Our target is a GAF domain-containing protein from Burkholderia: MRAGRFTDTHTAAYVAAHPHRDEVEILRAMVERTIVACAVASFLGAGHVVRLHDGQRWATPLTSRLDVIMAPLMATGEETLYVRSRDGEGCVGAIRFIYGDRGWNVLGEYDDELTPLLAGALALAASLRQLMSAYFS

Our starting binder is a nanobody, numbered sequentially along its chain: EVQLVESGGGLVQPGGSLRLSCAASGFRVNLYTMSWVRQAPGKGLEWIGRIDIEGEKYYNPSLKSLVTISRDNSKNTLYLQMNSLRAEDTATYYCARGDFETDEMEYWGQGTTVTVSS

Modelled complex:
């Protein structure tokens, strides 16, 4: 699955760090991480830089690297990603990620300016939600 | 475009209560630190408080018992409830959105004026 890969290097590290989770929770985390990676890659592909906030502190610096975002991802149940133009002229927008929802809806509220860049991630999330609902029905 | 529009100001008697609103457009209020500040006639800006992206509220200690900050994400609106108003609370009240990197107040509304007078 080209745009919807379940596993990356940081997802494997996430799974290894959380050995107490059952198979459904691991699969959910893998799906959610795949969707987030798709969204972040789209922002980076548009020439933007991003920064992750875990709700209490900054989890990352401003970065153009997907792996810098994915490494600390899911430290809390909700995180916010801020998207900035690379030239530093201003905030492009922000998006909330919500983890562990049984509806597989990891992409939460976001600023409207991000909509064009989220089309791929939204489509992927819808496809994976449909697949997961059928699998666990 | 980021816009912040305060409303709900007016004349109120001492001891009264008032709720100010800050309608935001161009961004979602729950994704940013949001603050209230005020400026009394002839004085500098005074920070009232803020609500962070987790919904935690922080207040100027001298005002903490008199004010409550809240937000309604479905209306994209920030509120300031003020109680037991005094003449010294006469001021122009502003809401502001924090810069995501520094939390410094970066975008400001035009303000709404509260006059506390008998």
């Amino acid at each position: 699955m080209r745009a919807g890969r379940f596993t990356d290097t940081h997802t494997a590290a996430y799974v290894a760090a959380h050995p107490h989770r059952d198979e459904v929770e691991i699969l959910r985390a893998m799906v959610e991480r795949t969707i987030v990676a798709c969204a972040v890659a789209s922002f980076l592909g548009a020439g933007h830089v991003v920064r992750l906030h875990d709700g209490q502190r900054w989890a990352t610096p401003l970065t153009s690297r997907l792996d810098v975002i994915m490494a600390p991802l899911m430290a809390t149940g909700e995180e916010t990603l801020y998207v900035r133009s690379r030239d530093g002229e201003g905030c492009v927008g922000a998006i909330r990620f919500i983890y562990g929802d049984r509806g597989w809806n990891v992409l939460g509220e976001y600023d409207d300016e991000l909509t064009p860049l989220l089309a791929g991630a939204l489509a992927l999330a819808a496809s994976l939600r449909q697949l997961m609902s059928a699998y666990f029905s | 475009e980021v816009q912040l529009v305060e409303s709900g100001g007016g004349l109120v008697q001492p001891g009264g209560s008032l709720r100010l609103s800050c309608a935001a457009s161009g961004f979602r209020v729950n994704l940013y630190t949001m603050s209230w500040v005020r400026q009394a006639p002839g004085k500098g800006l005074e920070w009232i408080g803020r609500i962070d992206i987790e919904g935690e509220k922080y207040y100027n200690p001298s005002l903490k018992s008199l004010v409550t900050i809240s937000r309604d994400n479905s209306k994209n609106t920030l509120y300031l409830q003020m109680n037991s108003l005094r003449a010294e609370d006469t001021a122009t009240y502003y809401c502001a959105r924090g810069d995501f990197e520094t939390d410094e107040m970066e975008y400001w509304g035009q303000g709404t004026t509260v006059t506390v007078s008998s």

Nothing here is measured in a lab; structures and outcomes alike are computed predictions.

The first trial is E106K, in the binder's CDR3, where the glutamate has no lasting contact with the target. The prediction is that this variant will gain affinity. The lysine just brushes target E89 and G90, so a positive charge may suit the acidic E89 nearby. E106K joins the parent sequence, the best design so far, on which each trial builds.

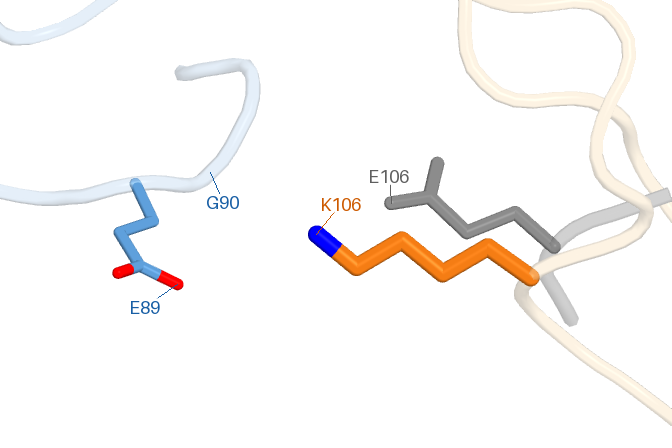
E106K, with the old side chain in gray, the new one in orange, and target E89 and G90 in blue. Dashes in these pictures mark polar contacts in a single prediction; a bond that most other predictions lack is treated as absent in the text.

Next comes L31R/Y32F/I53N. In CDR1, L31 rests against target A94, R96 and Y110, while Y32 lies on Y82, C91 and A94 and hydrogen-bonds to D111. In CDR2, I53 touches target H53. Affinity is estimated to be far lower than that of the parent sequence, and no reliable bound arrangement emerges. Burying a charge or losing the tyrosine hydroxyl could be costly, but we cannot separate the swaps.

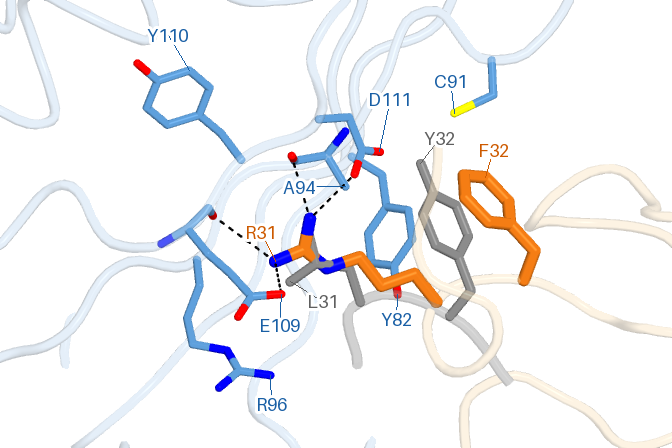
L31R and Y32F among target Y82, A94, R96 and D111.

Now take I53F alone, replacing the isoleucine that leans on target H53. Once this swap is made, the modelled interaction is undermined. The phenylalanine still meets H53, and its backbone hydrogen-bonds to target R96. Those contacts don't explain the loss, though the ring may be too bulky here.

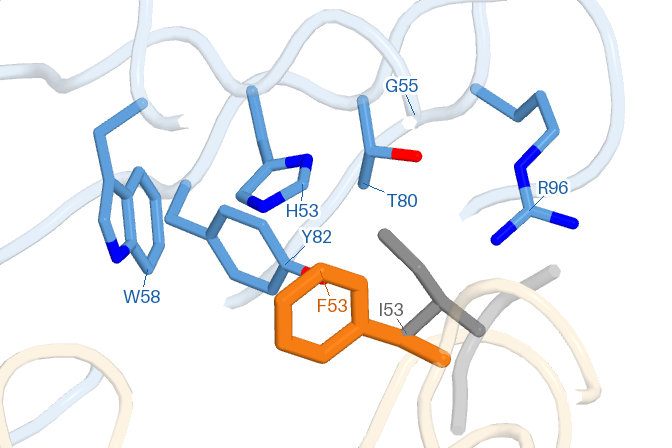
I53F beside target H53, W58, Y82 and R96.

F27Y/N30D/F100S spans CDR1 and CDR3. F27 grazes target D111, N30 hydrogen-bonds to target E109 and R96, and F100 nestles against target W58, Y82, R84 and C91. This form of the binder is predicted to grip far less tightly, and it cannot be placed on the target with confidence. Aspartate might repel E109, and serine might cover the aromatic patch poorly, but neither is tested alone.

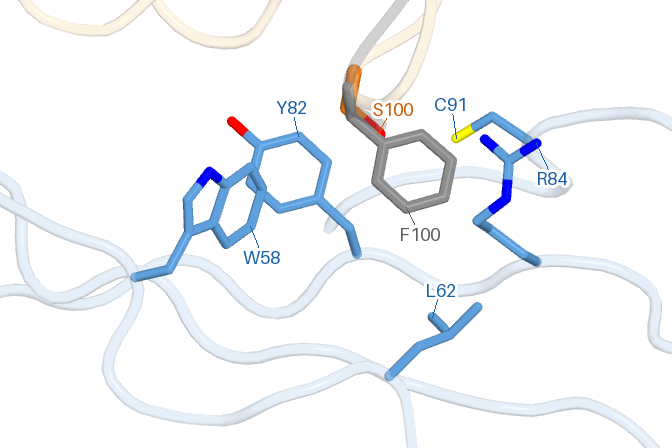
F100S with target W58, Y82, R84 and C91.

Consider L31V. The leucine sits on target A94, R96 and Y110, with its backbone bonded to Y82. Predicted affinity probably sinks far below that of the parent sequence. There is no dependable complex to inspect, but a shorter side chain, branched near the backbone, may fail to fill the space.

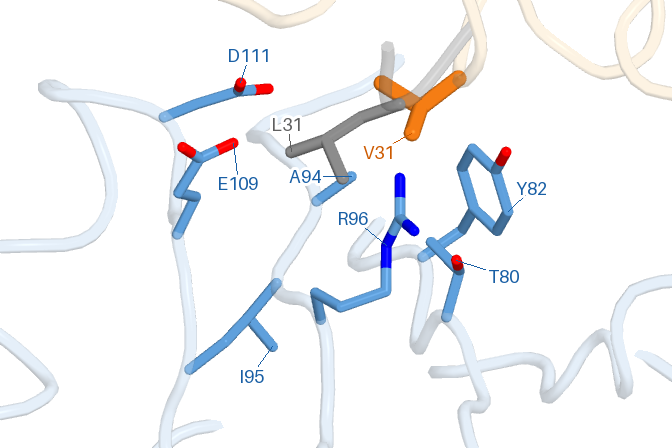
L31V facing target Y82, A94, I95 and R96.

In F27L/R28L/I53T, we replace F27, which skims target D111; R28, whose backbone bonds to that aspartate; and I53, on target H53. We expect this variant to lose a great deal of affinity. L28 keeps the backbone bond and lies against target E109 and Y110, and L27 still skims D111, but T53 only grazes Y82 and R96. Elsewhere, binder F100 loses target Y82, R84 and C91, suggesting that the swaps together shift how the binder sits.

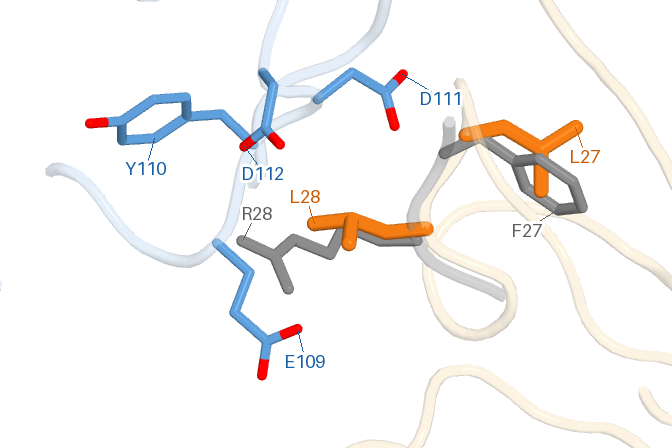
R28L and F27L along target E109, Y110, D111 and D112.

Our next trial is N30H. The asparagine hydrogen-bonds to target E109 and has a backbone bond with R96. Affinity is estimated to be much lower than that of the parent sequence. Yet histidine bonds to both partners and presses against E109, so the contacts offer no clear explanation. Perhaps the larger ring fits poorly with its present neighbours in the loop.

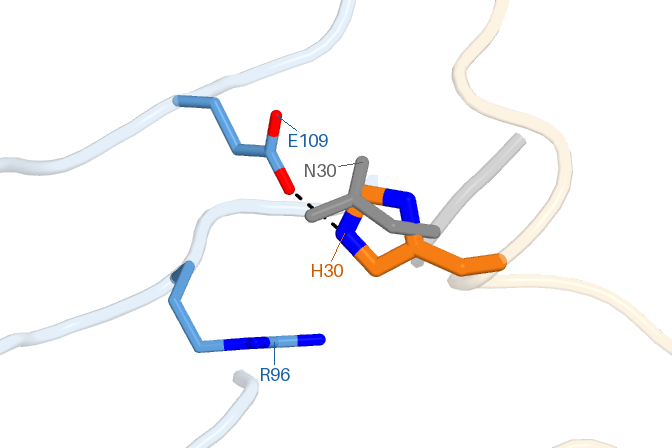
N30H with target R96 and E109.

With F100V, we remove the ring that covers target W58, Y82, R84 and C91. The computed interaction is roughly preserved, and the parent sequence stays as it is. Valine touches just W58 and Y82, which suggests that these aromatics are the partners that matter.

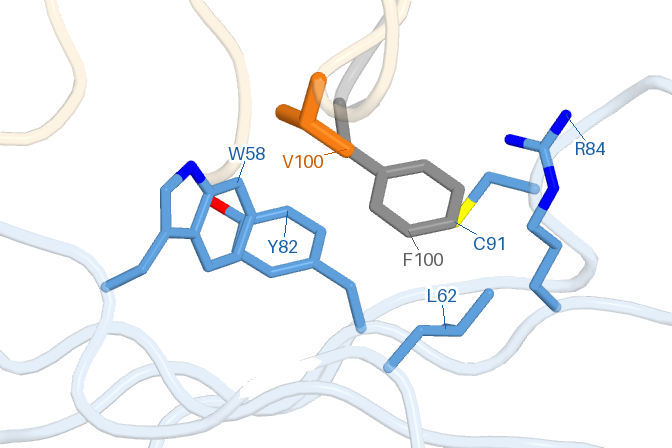
F100V near target W58, Y82, R84 and C91.

I53A trims the side chain resting on target H53. This form is predicted to grip about as tightly, and is not carried forward. Alanine hardly reaches target Y82 and R96, while binder F100 picks up target R51 and L62. Either the H53 contact contributes little, or the new packing compensates.

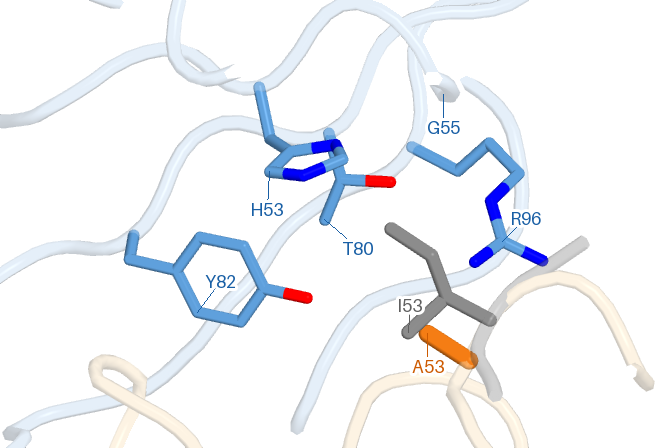
I53A beside target H53, Y82 and R96.

Back in CDR1, we try R28F/N30H/L31F. R28 has its backbone bond to target D111, N30 bonds to R96 and E109, and L31 lies on A94, R96 and Y110. Modelled affinity probably rises, and all three swaps enter the parent sequence. F28 keeps the backbone bond and settles on target E109 and Y110, while H30 bonds to E109. F31 spreads across target T80, A94, I95, R96, E109 and D111, retaining its backbone bond to Y82. Binder G26 also gains a main-chain hydrogen bond with target D112, and binder E54 bonds to target H53. Remember that N30H alone fares very badly. Broader aromatic packing may reseat the loop so that histidine fits, but the credit belongs to the combination.

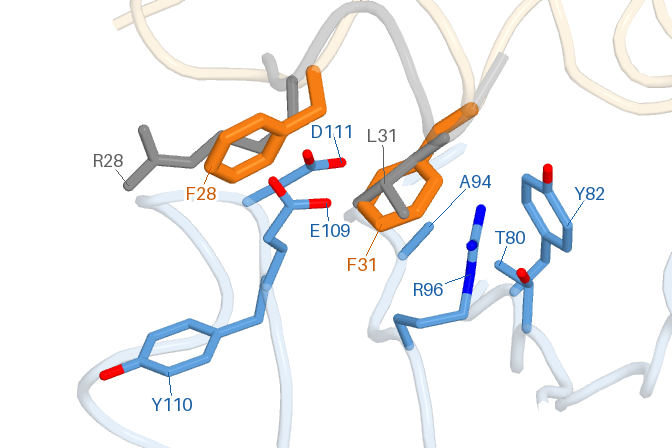
L31F and R28F against target A94, R96, E109, Y110 and D111.

Then comes E54Q/F100W/K106D. E54 bonds to target H53, F100 now covers R51, W58, L62, Y82, R84 and C91, and K106 brushes G90. We expect the variant to keep about the same affinity, so the parent sequence stands. Q54 bonds to the backbone of target G55 and Q56, tryptophan keeps the phenylalanine's partners, and D106 makes no consistent contact. These positions may be tolerant, or opposing effects may cancel.

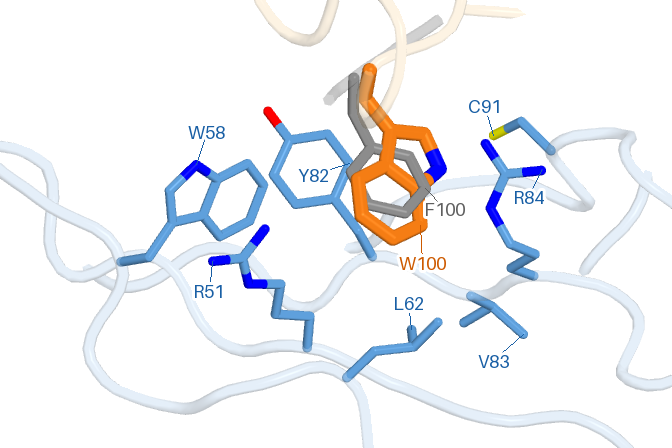
F100W among target R51, W58, L62, Y82 and R84.

E101D shortens a CDR3 side chain that forms a salt bridge with target R51. Estimated affinity is close to that of the parent sequence, which keeps its glutamate. Aspartate pairs with target R84 instead, so one arginine seems to serve about as well as the other.

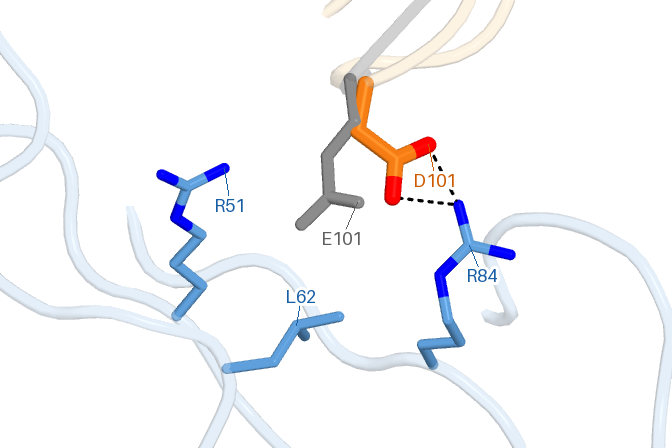
E101D with target R51, L62 and R84.

F31L/E54G/K106D changes the ring spread around target A94 and R96, the glutamate bonded to H53, and the lysine near G90. Once these swaps are made, the predicted interaction is severely undermined. Leucine retains only A94 and the backbone bond to Y82, while G54 and D106 merely skim target G55 and C91. The binder again pairs H30 with L31, as in the N30H trial, so I suspect the missing ring, though the other swaps may contribute.

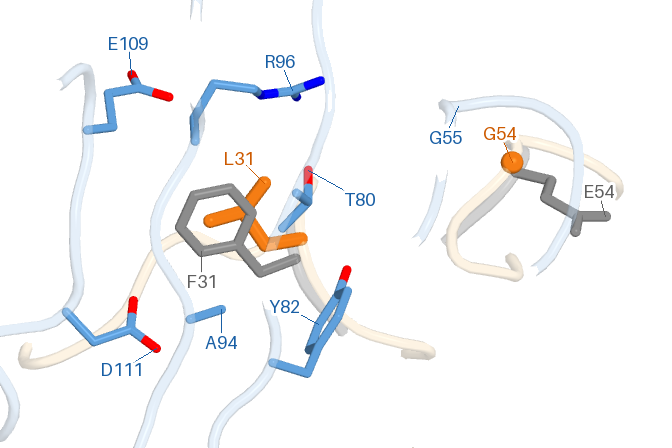
F31L and E54G with target G55, Y82, A94 and R96.

D99Y replaces a CDR3 aspartate that forms a salt bridge with target R84. This form is computed to grip less tightly. Tyrosine rests on target G90 instead, apparently a poor exchange for the charge pair.

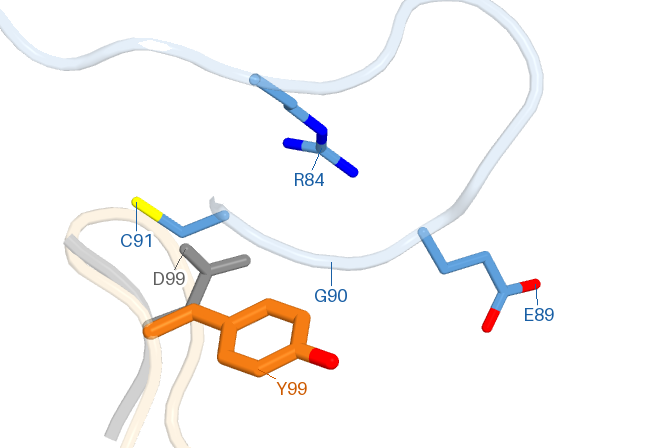
D99Y near target R84, E89, G90 and C91.

Now F100P, which replaces the ring lying across target R51, W58, L62, Y82, R84 and C91. Predicted affinity probably rises above that of the parent sequence, and we keep the swap. Proline holds on to W58 and Y82, and binder E101 gains packing against target R51 and W58. Valine reaches the same aromatics without a gain, albeit in an earlier parent sequence, so proline's advantage may lie in constraining the loop.

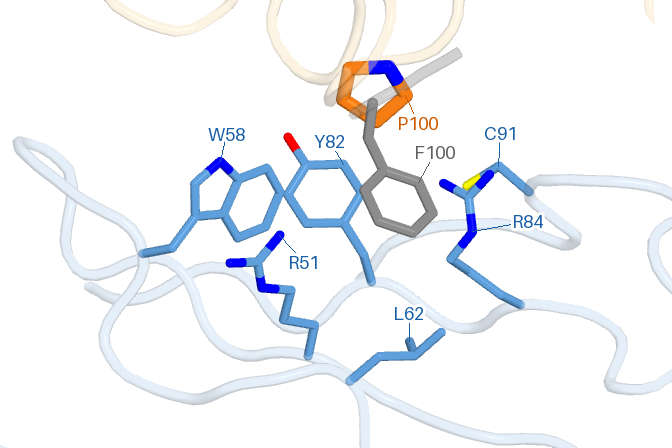
F100P with target R51, W58, Y82 and R84.

The best design overall carries R28F/N30H/L31F/F100P/E106K. Its interface is modelled with confidence, and it is predicted to bind far better than the starting nanobody.

Here is its sequence: EVQLVESGGGLVQPGGSLRLSCAASGFFVHFYTMSWVRQAPGKGLEWIGRIDIEGEKYYNPSLKSLVTISRDNSKNTLYLQMNSLRAEDTATYYCARGDPETDEMKYWGQGTTVTVSS

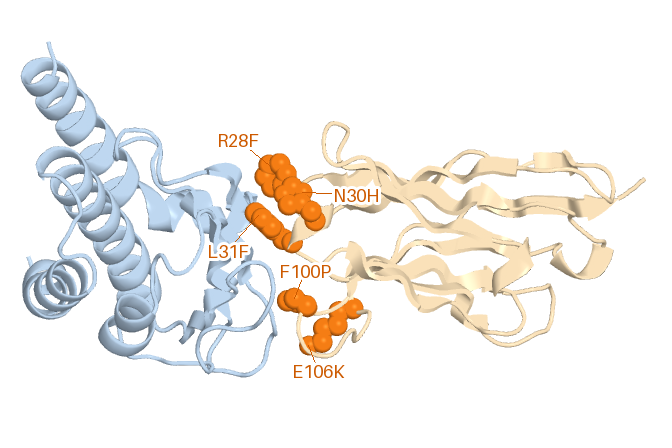
The whole final complex, with the target in pale blue, the binder in pale orange, and side chains that differ from the start as orange spheres.

So what does this target want? The predictions favor a CDR1 that hugs its strands, with phenylalanine at binder position 31 over target A94 to R96, phenylalanine at 28 on E109 and Y110, and histidine at 30 bonded to E109, taken as a set. Hydrogen bonds from binder Y32 to target D111, and from the loop's backbone to Y82, D111 and D112, complete that fit.

In CDR3, they favor a nonpolar residue at 100 against target W58 and Y82, preferably proline, flanked by acids at 99 and 101 for target R84 and R51. Lysine at 106 appears helpful at the edge. They argue against shrinking position 31, placing histidine at 30 beside leucine at 31, enlarging position 53 to phenylalanine, or trading the charge at 99 for a tyrosine.